# Swapping residues in an antibody Fv against an AsnC family regulator

The target is an AsnC family transcriptional regulator from Thermoprotei, possibly a single domain of it: MAAQETVVAYVILVVSVGQEYRILEEIKKLKEVKDAHIVYGEYDIIAQVEVDSIKKLENVIRSIRNIKGVLRSITLICSG

The starting Fv, numbered sequentially along each chain: VH: QITLKESGPTLVKPTQTLTLTCTFSGFSSDEISEATSWIRQPPGKALEWLASIHLDDIKVYNPSLKSRLTVTKDTSKNQVVLTMTNMDPVDTATYYCARLDESGYAYWGQGTLVTVSS VL: DIQMTQSPSSLSTSVGDRVTITCRASQDVYYVVAWYQQKPGKAPKLLIYDADELPSGVASRFSGSGSGTDFTFTISSLQPEDVATYFCQQFVYRPLTFGQGTKLEIK

The two are predicted to dock like this:
Amino acid sequence: MAAQETVVAYVILVVSVGQEYRILEEIKKLKEVKDAHIVYGEYDIIAQVEVDSIKKLENVIRSIRNIKGVLRSITLICSG
Amino acid sequence: QITLKESGPTLVKPTQTLTLTCTFSGFSSDEISEATSWIRQPPGKALEWLASIHLDDIKVYNPSLKSRLTVTKDTSKNQVVLTMTNMDPVDTATYYCARLDESGYAYWGQGTLVTVSS
Amino acid sequence: DIQMTQSPSSLSTSVGDRVTITCRASQDVYYVVAWYQQKPGKAPKLLIYDADELPSGVASRFSGSGSGTDFTFTISSLQPEDVATYFCQQFVYRPLTFGQGTKLEIK
């Protein structure tokens, strides 16, 4: 009897300017991404990711980083 | 075949408001990474990015000029409009509209020279 | 704001010569640099994007390289029609910024 623990994280991206909407659309296709927005300032996109393990989080982050035009990512894992 | 063309006054007086229109054709409404940008070039000087308007109406401005700039679009007319307030002789430049895609600014209008003089 | 500094500011050389123009960003712009050609009275023309990619229809004598802060644009064999001003541009951070240009002439 193991409880499934939801891991919620926010992934903050720097992307190539002009690629924000394509990258946003690709990110939104990932089932683990619950919400995503173009933002303005030092960063370009924020995505809310929900998974049931840290290993799955790492896989999602890797998938996001492999999208052409994603230049840098920062992951903030929610404490609960 | 994608075309852009700038239109508007070529002479304005100091303190007046400039309104420029970019008319475009040949664009598919399905294109993902589309922003129309306004970029100016003072005679003999570097290009300066002014503003962009994105497909879903998100607008981004050069911070140094933000208080003076407004960009809007009218998709029914295939137009993007730039308004720049309080014109000064230093604002004399060729004003371009350009389309940003995944390659960069691949499509430019011919440009329109705007002279600010009394 | 990210400054894009080009070198040299002007260059005079001969048909057939190899031309090299450099662009240095004031901070890391990864690989996201474009190069433009601009002839007098005309709009810029995109020659290189993502540091080293050629758009369809651009002559193969044009090339680019670099990453981070240091970028190079090369014309392998200068042609008469290449007389123009060349600009670099970064696409990472707003405001989008352009180099001051390199004026290329044929002696």

Every structure and outcome here comes from a model's prediction, with no experiment behind it.

## Step 1: heavy Ile35 and light Leu91

What comes of isoleucine in place of heavy Ala35 (CDR-H1) and leucine in place of light Phe91 (CDR-L3)?

The pair is expected to help, and this design becomes the parent. Ile35 reaches target Gly18, where alanine had no lasting contact. Leu91 gives up the ring's packing against target Val17 but keeps the hydrogen bond between their backbones. Filling space beside a glycine may explain the gain, though neither swap is tested alone.

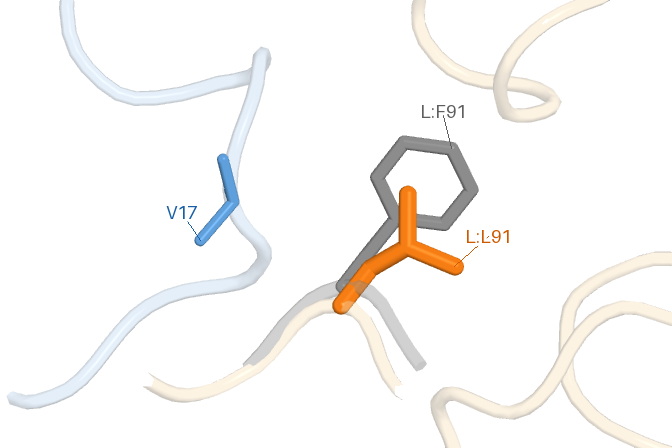
Leucine (orange) in place of light Phe91 (gray), with target Val17 (blue). The close-ups each come from a single predicted structure, whose polar contacts are dashed; the text counts only contacts that most of the models share.

## Step 2: heavy Pro33 and light Leu92

What about proline in place of heavy Ser33 (CDR-H1), with leucine in place of light Val92 (CDR-L3)?

Predicted binding is far weaker, so the parent stays. Ser33 grazed target Gly18, and Val92 rested against target Leu71. The variant cannot be placed reliably, leaving no new contacts to interpret.

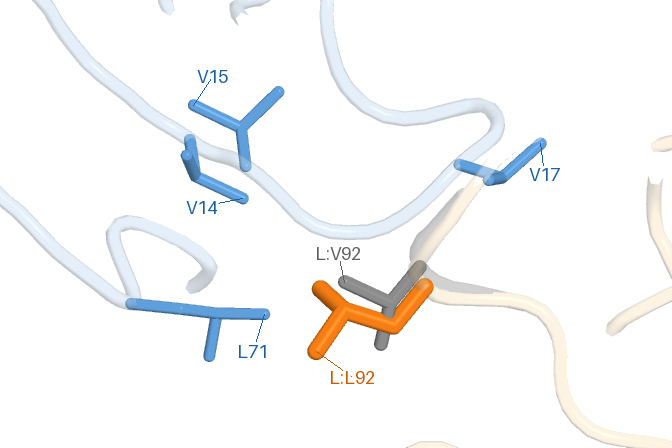
Leucine in place of light Val92, with target Val14, Val15, Val17 and Leu71.

## Step 3: heavy Gln102

Does glutamine in place of heavy Glu102 (CDR-H3) matter?

It is predicted to be harmless but no improvement, and is not kept. Glutamate lay against target Gln19 and made a backbone hydrogen bond to it, while glutamine only brushes it. The negative charge seems dispensable in this parent.

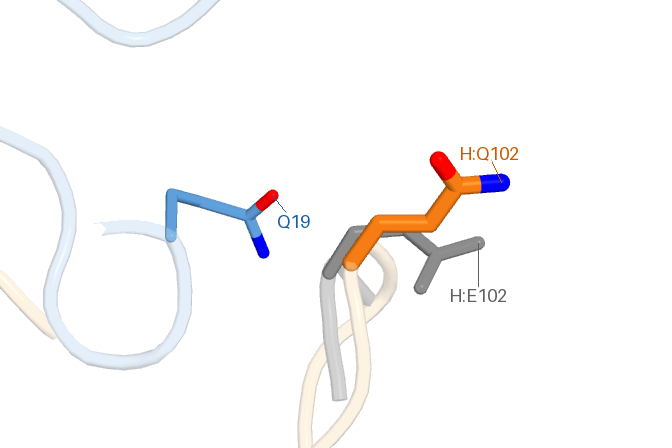
Glutamine in place of heavy Glu102, with target Gln19.

## Step 4: light Leu92

How does leucine in place of light Val92 fare alone?

It is predicted to diminish binding sharply and is dropped. Valine's fit against target Leu71 again gives way to an uncertain binding mode, so this swap could account for step 2 by itself.

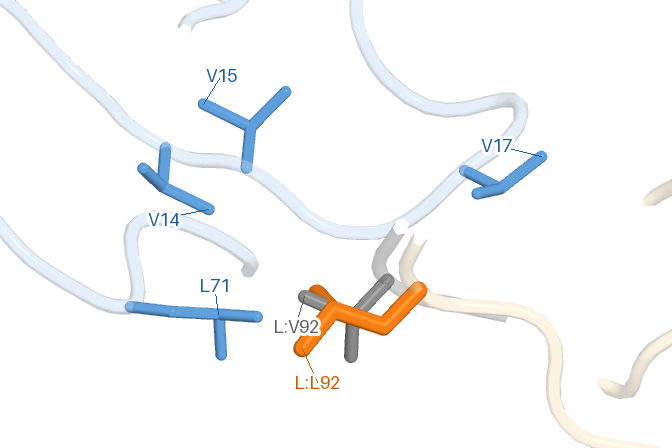
Leucine in place of light Val92, near target Val14, Val15, Val17 and Leu71.

## Step 5: heavy Val32, Met56 and Phe100

What if the heavy chain takes valine in place of Ile32 (CDR-H1), methionine in place of Asp56 (CDR-H2) and phenylalanine in place of Leu100 (CDR-H3)?

Predicted affinity is much lower, and the parent stands. Ile32 and Asp56 both met target Tyr21, the aspartate with a hydrogen bond, while Leu100 covered target Val17 and Gly18. A rigid ring might crowd that spot, but with no dependable structure and simultaneous swaps, the cause stays open.

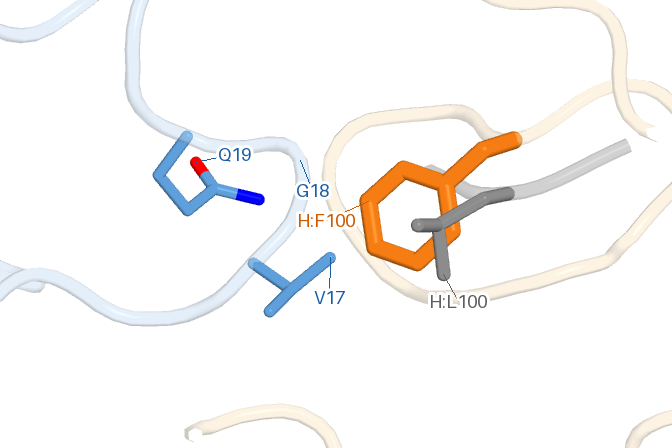
Phenylalanine in place of heavy Leu100, with target Val17, Gly18 and Gln19.

## Step 6: heavy Leu54

What does leucine in place of heavy His54 (CDR-H2) do?

Predicted binding is about the same, so histidine stays. Its packing and hydrogen bond with target Tyr21 are traded for leucine's contact with target Tyr40. Heavy Asp56 also loses its hydrogen bond to Tyr21, and light Arg94 its salt bridge to target Asp44. The new nonpolar contact may offset these losses.

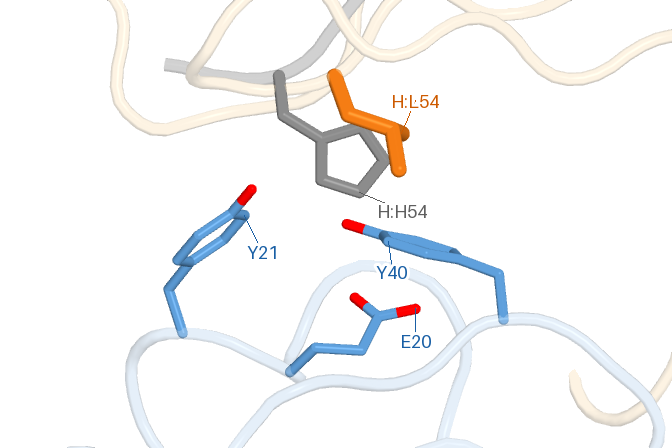
Leucine in place of heavy His54, with target Glu20, Tyr21 and Tyr40.

## Step 7: light Lys93

How about lysine in place of light Tyr93 (CDR-L3)?

This swap is predicted to boost binding and joins the parent. Tyrosine leaned on target Val14, whereas lysine only skims target Val17, and the salt bridge from light Arg94 to target Asp44 disappears. These contacts do not explain the gain.

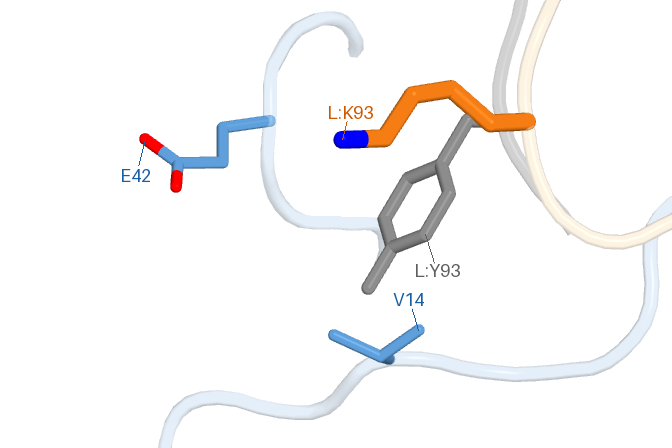
Lysine in place of light Tyr93, with target Val14 and Glu42.

## Step 8: heavy Lys102, light Asn53 and light Ile94

What follows from lysine in place of heavy Glu102, asparagine in place of light Glu53 (CDR-L2) and isoleucine in place of light Arg94 (CDR-L3)?

Together they are expected to hurt badly, and none is kept. Position 102 loses its backbone hydrogen bond to target Gln19, and position 94 its salt bridge to target Glu20. Asn53 gains a faint touch on target Lys68, while heavy Ile58 and light Tyr30 pick up target Tyr21 and Arg22, respectively. The lost polar pairings plausibly outweigh these additions, but no swap can be singled out.

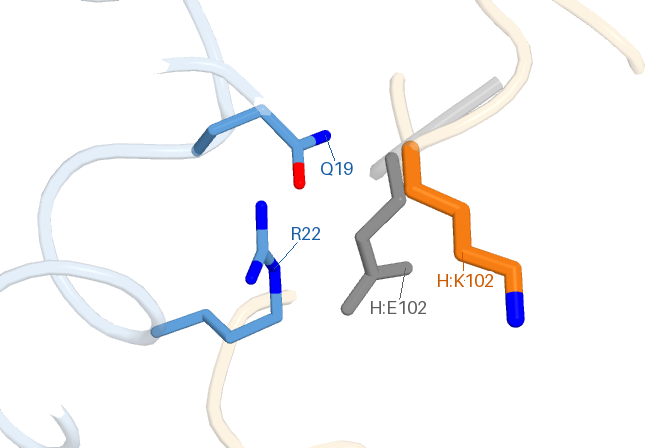
Lysine in place of heavy Glu102, with target Gln19 and Arg22.

## Step 9: heavy Val34, Glu56 and Tyr60

What happens when the heavy chain gets valine in place of Glu34 (CDR-H1), glutamate in place of Asp56 and tyrosine in place of Val60 (CDR-H2)?

Predicted affinity is higher, and all three carry forward. Position 34 has no stable target contact either way. Glu56 only grazes target Tyr21, losing aspartate's hydrogen bond. Tyr60 sits against target Tyr40 as valine did, and its broader ring may cover it better, though its share of the gain is unknown.

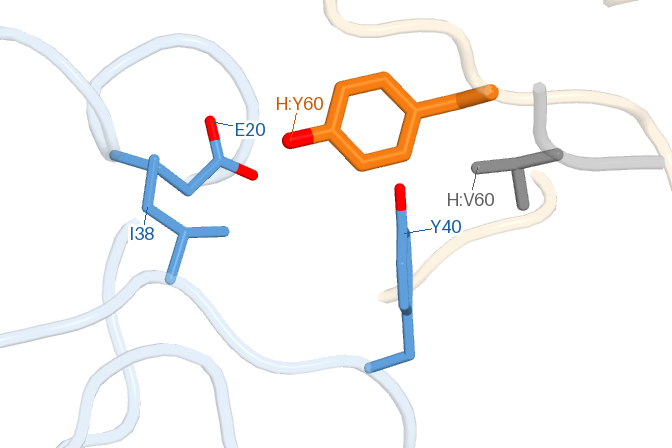
Tyrosine in place of heavy Val60, with target Glu20, Ile38 and Tyr40.

## Step 10: light Leu92

How does this parent respond to leucine in place of light Val92?

Predicted binding is weaker, so valine remains. Where valine nestled against target Leu71, leucine makes only glancing contact with target Val14, Val15, Val17 and Leu71. Both are hydrophobic, which suggests that shape makes the difference.

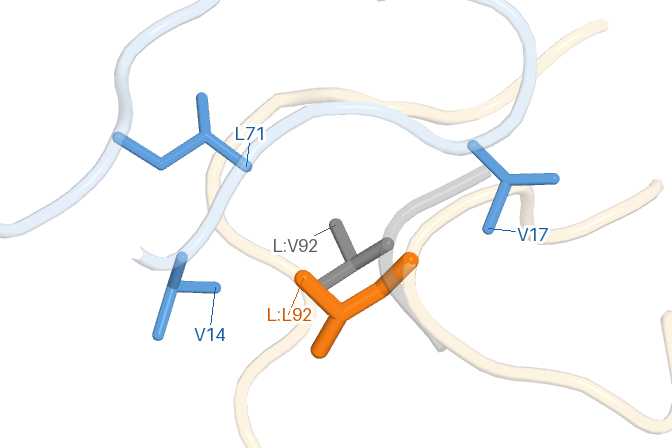
Leucine in place of light Val92, with target Val14, Val17 and Leu71.

## Step 11: light Ile30

What is the effect of isoleucine in place of light Tyr30 (CDR-L1)?

It is predicted to be harmful and is set aside. Isoleucine retains tyrosine's contact with target Leu71 and adds target Arg22, so the contacts give no obvious reason for the loss.

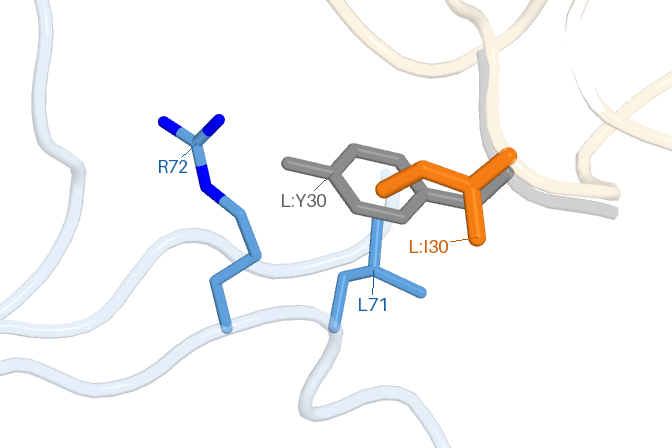
Isoleucine in place of light Tyr30, with target Leu71 and Arg22.

## Step 12: heavy Tyr54

And tyrosine in place of heavy His54?

Predicted binding is stronger, making this the new parent. Tyrosine keeps histidine's packing with target Tyr21, and also lies against target Glu20 and hydrogen-bonds to it. A longer aromatic side chain with a hydroxyl tip probably offers reach that histidine and leucine lack.

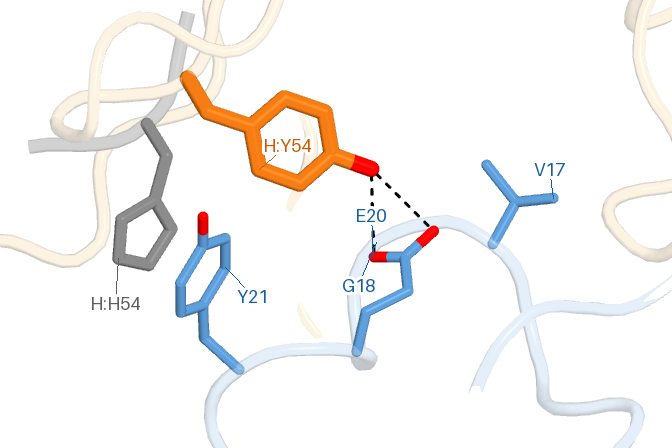
Tyrosine in place of heavy His54, with target Val17, Gly18, Glu20 and Tyr21.

## Step 13: light Ile30

With heavy Tyr54 present, how does isoleucine in place of light Tyr30 do?

Predicted affinity is far lower, and tyrosine stays. Isoleucine again meets target Leu71 and Arg22, but now heavy Glu102 loses its packing against target Gln19. Perhaps the swap shifts how the whole Fv sits.

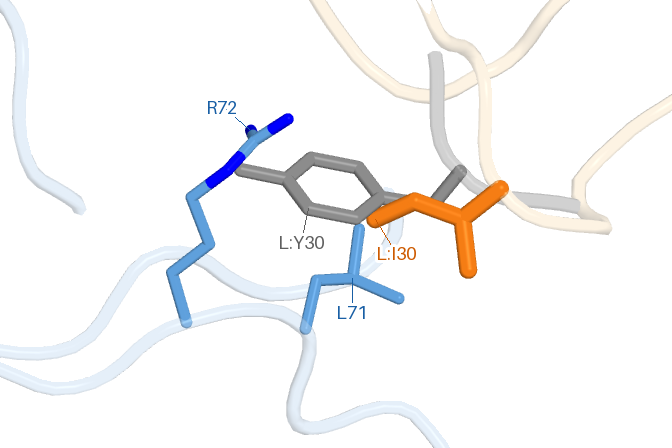
Isoleucine in place of light Tyr30, beside target Leu71 and Arg22.

## Step 14: light Leu92

What does leucine in place of light Val92 do alongside heavy Tyr54?

It is expected to hurt severely and is discarded. Close contact with target Leu71 again becomes a loose brush across the hydrophobic patch. Light Tyr30 gains contact with target Arg22, apparently too little to compensate.

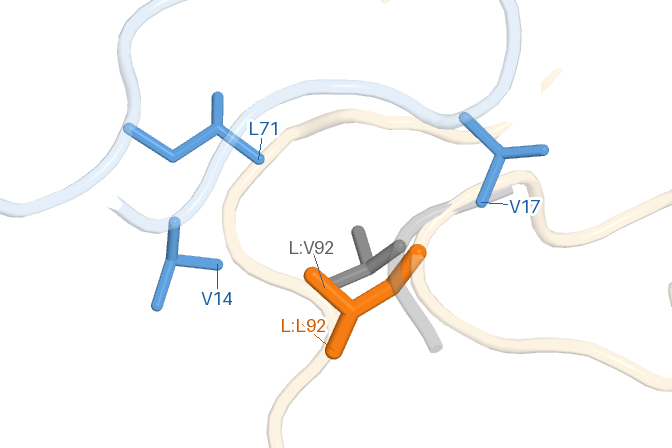
Leucine in place of light Val92, beside target Val14, Val17 and Leu71.

## Step 15: heavy Pro33

What does proline in place of heavy Ser33 do by itself?

Predicted affinity hardly moves, and the parent is unchanged. Neither residue holds a contact with the target. Elsewhere, heavy Leu55, Lys59 and Glu102 gain backbone hydrogen bonds to target Tyr21, Tyr40 and Gln19, respectively, while heavy Ile58 comes away from Tyr21. Extra hydrogen bonds need not improve a design.

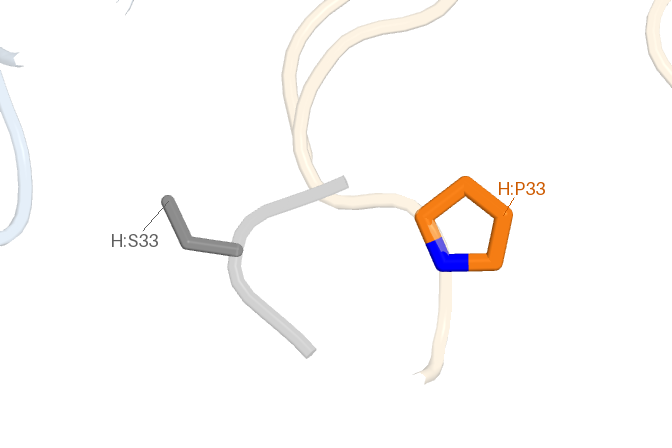
Proline in place of heavy Ser33, with the old binder laid onto the new pose.

## Step 16: heavy Pro33, heavy Pro102 and light Leu92

What about prolines in place of heavy Ser33 and Glu102, plus leucine in place of light Val92?

The combination is predicted to be very harmful and is not adopted. Position 33 still has no lasting target contact. Pro102 stays against target Gln19 but cannot keep glutamate's salt bridge to target Arg22, and Leu92 again sits loosely by target Leu71. Leu92 alone was very costly in this parent, so Pro102's part is unclear.

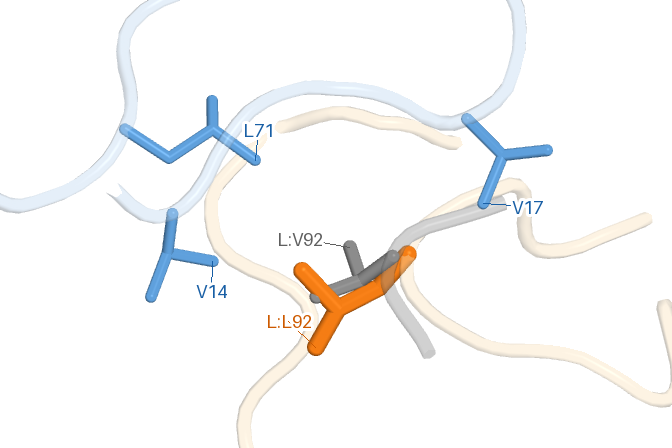
Leucine in place of light Val92, near target Val14, Val17 and Leu71.

## Step 17: light Leu32

Does leucine in place of light Val32 (CDR-L1) change things?

It is predicted to diminish binding, so the parent holds. Both residues press against target Ser16 and Leu71, but with leucine, neighboring light Tyr31 loses its contact with Leu71. The longer side chain may nudge it aside.

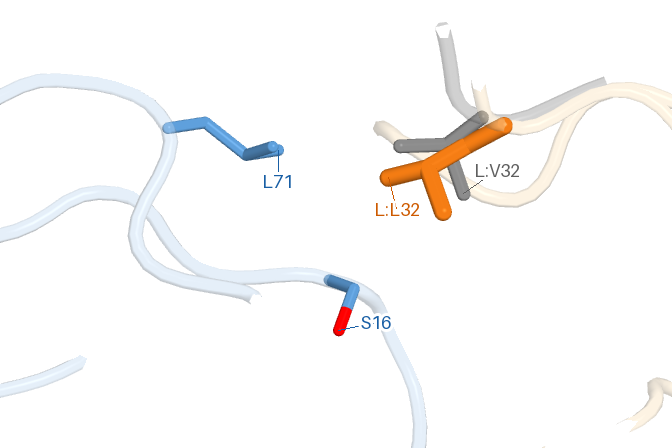
Leucine in place of light Val32, with target Ser16 and Leu71.

## The swaps together

The best design is the one from step 12: VH: QITLKESGPTLVKPTQTLTLTCTFSGFSSDEISVITSWIRQPPGKALEWLASIYLEDIKYYNPSLKSRLTVTKDTSKNQVVLTMTNMDPVDTATYYCARLDESGYAYWGQGTLVTVSS VL: DIQMTQSPSSLSTSVGDRVTITCRASQDVYYVVAWYQQKPGKAPKLLIYDADELPSGVASRFSGSGSGTDFTFTISSLQPEDVATYFCQQLVKRPLTFGQGTKLEIK

It carries heavy Val34, Ile35, Tyr54, Glu56 and Tyr60, with light Leu91 and Lys93. Its predicted binding is far stronger than the starting design's, and confidence in the modelled interface is moderate.

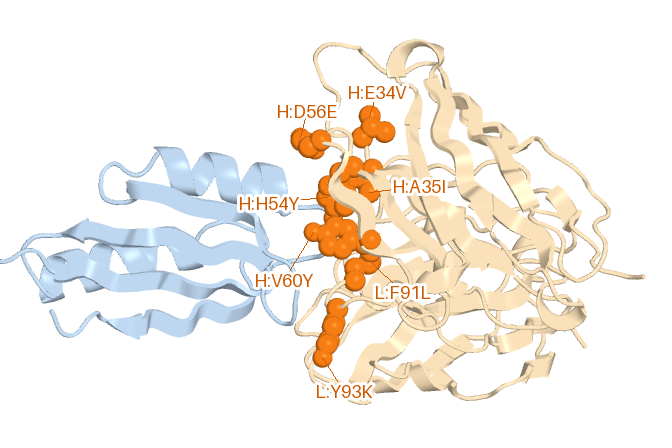
The final complex, with the target pale blue, the binder pale orange and the changed side chains as orange spheres.

## What this target wants

The predictions favor nonpolar cover for target Val17 and Gly18, supplied by heavy Ile35, heavy Leu100 and light Leu96, along with light Leu91's backbone hydrogen bond to Val17. Around target Leu71, they favor light-chain tyrosines at 30 and 31 and compact valines at 32 and 92.

Target Tyr21 and Tyr40 are met by heavy Tyr54, Glu56, Ile58 and Tyr60, with the clearest support for a hydrogen-bonding aromatic at 54. Complementary charges complete the modelled interface: light Arg94 with target Glu20, heavy Glu102 with target Arg22, and light Asp50 with target Lys68.

The predictions argue against leucine at light 92 or 32 and isoleucine at light 30. Enlarging heavy Leu100, removing light Arg94's charge, or putting lysine or proline at heavy 102 also looks risky, though those swaps appear only in combination with others.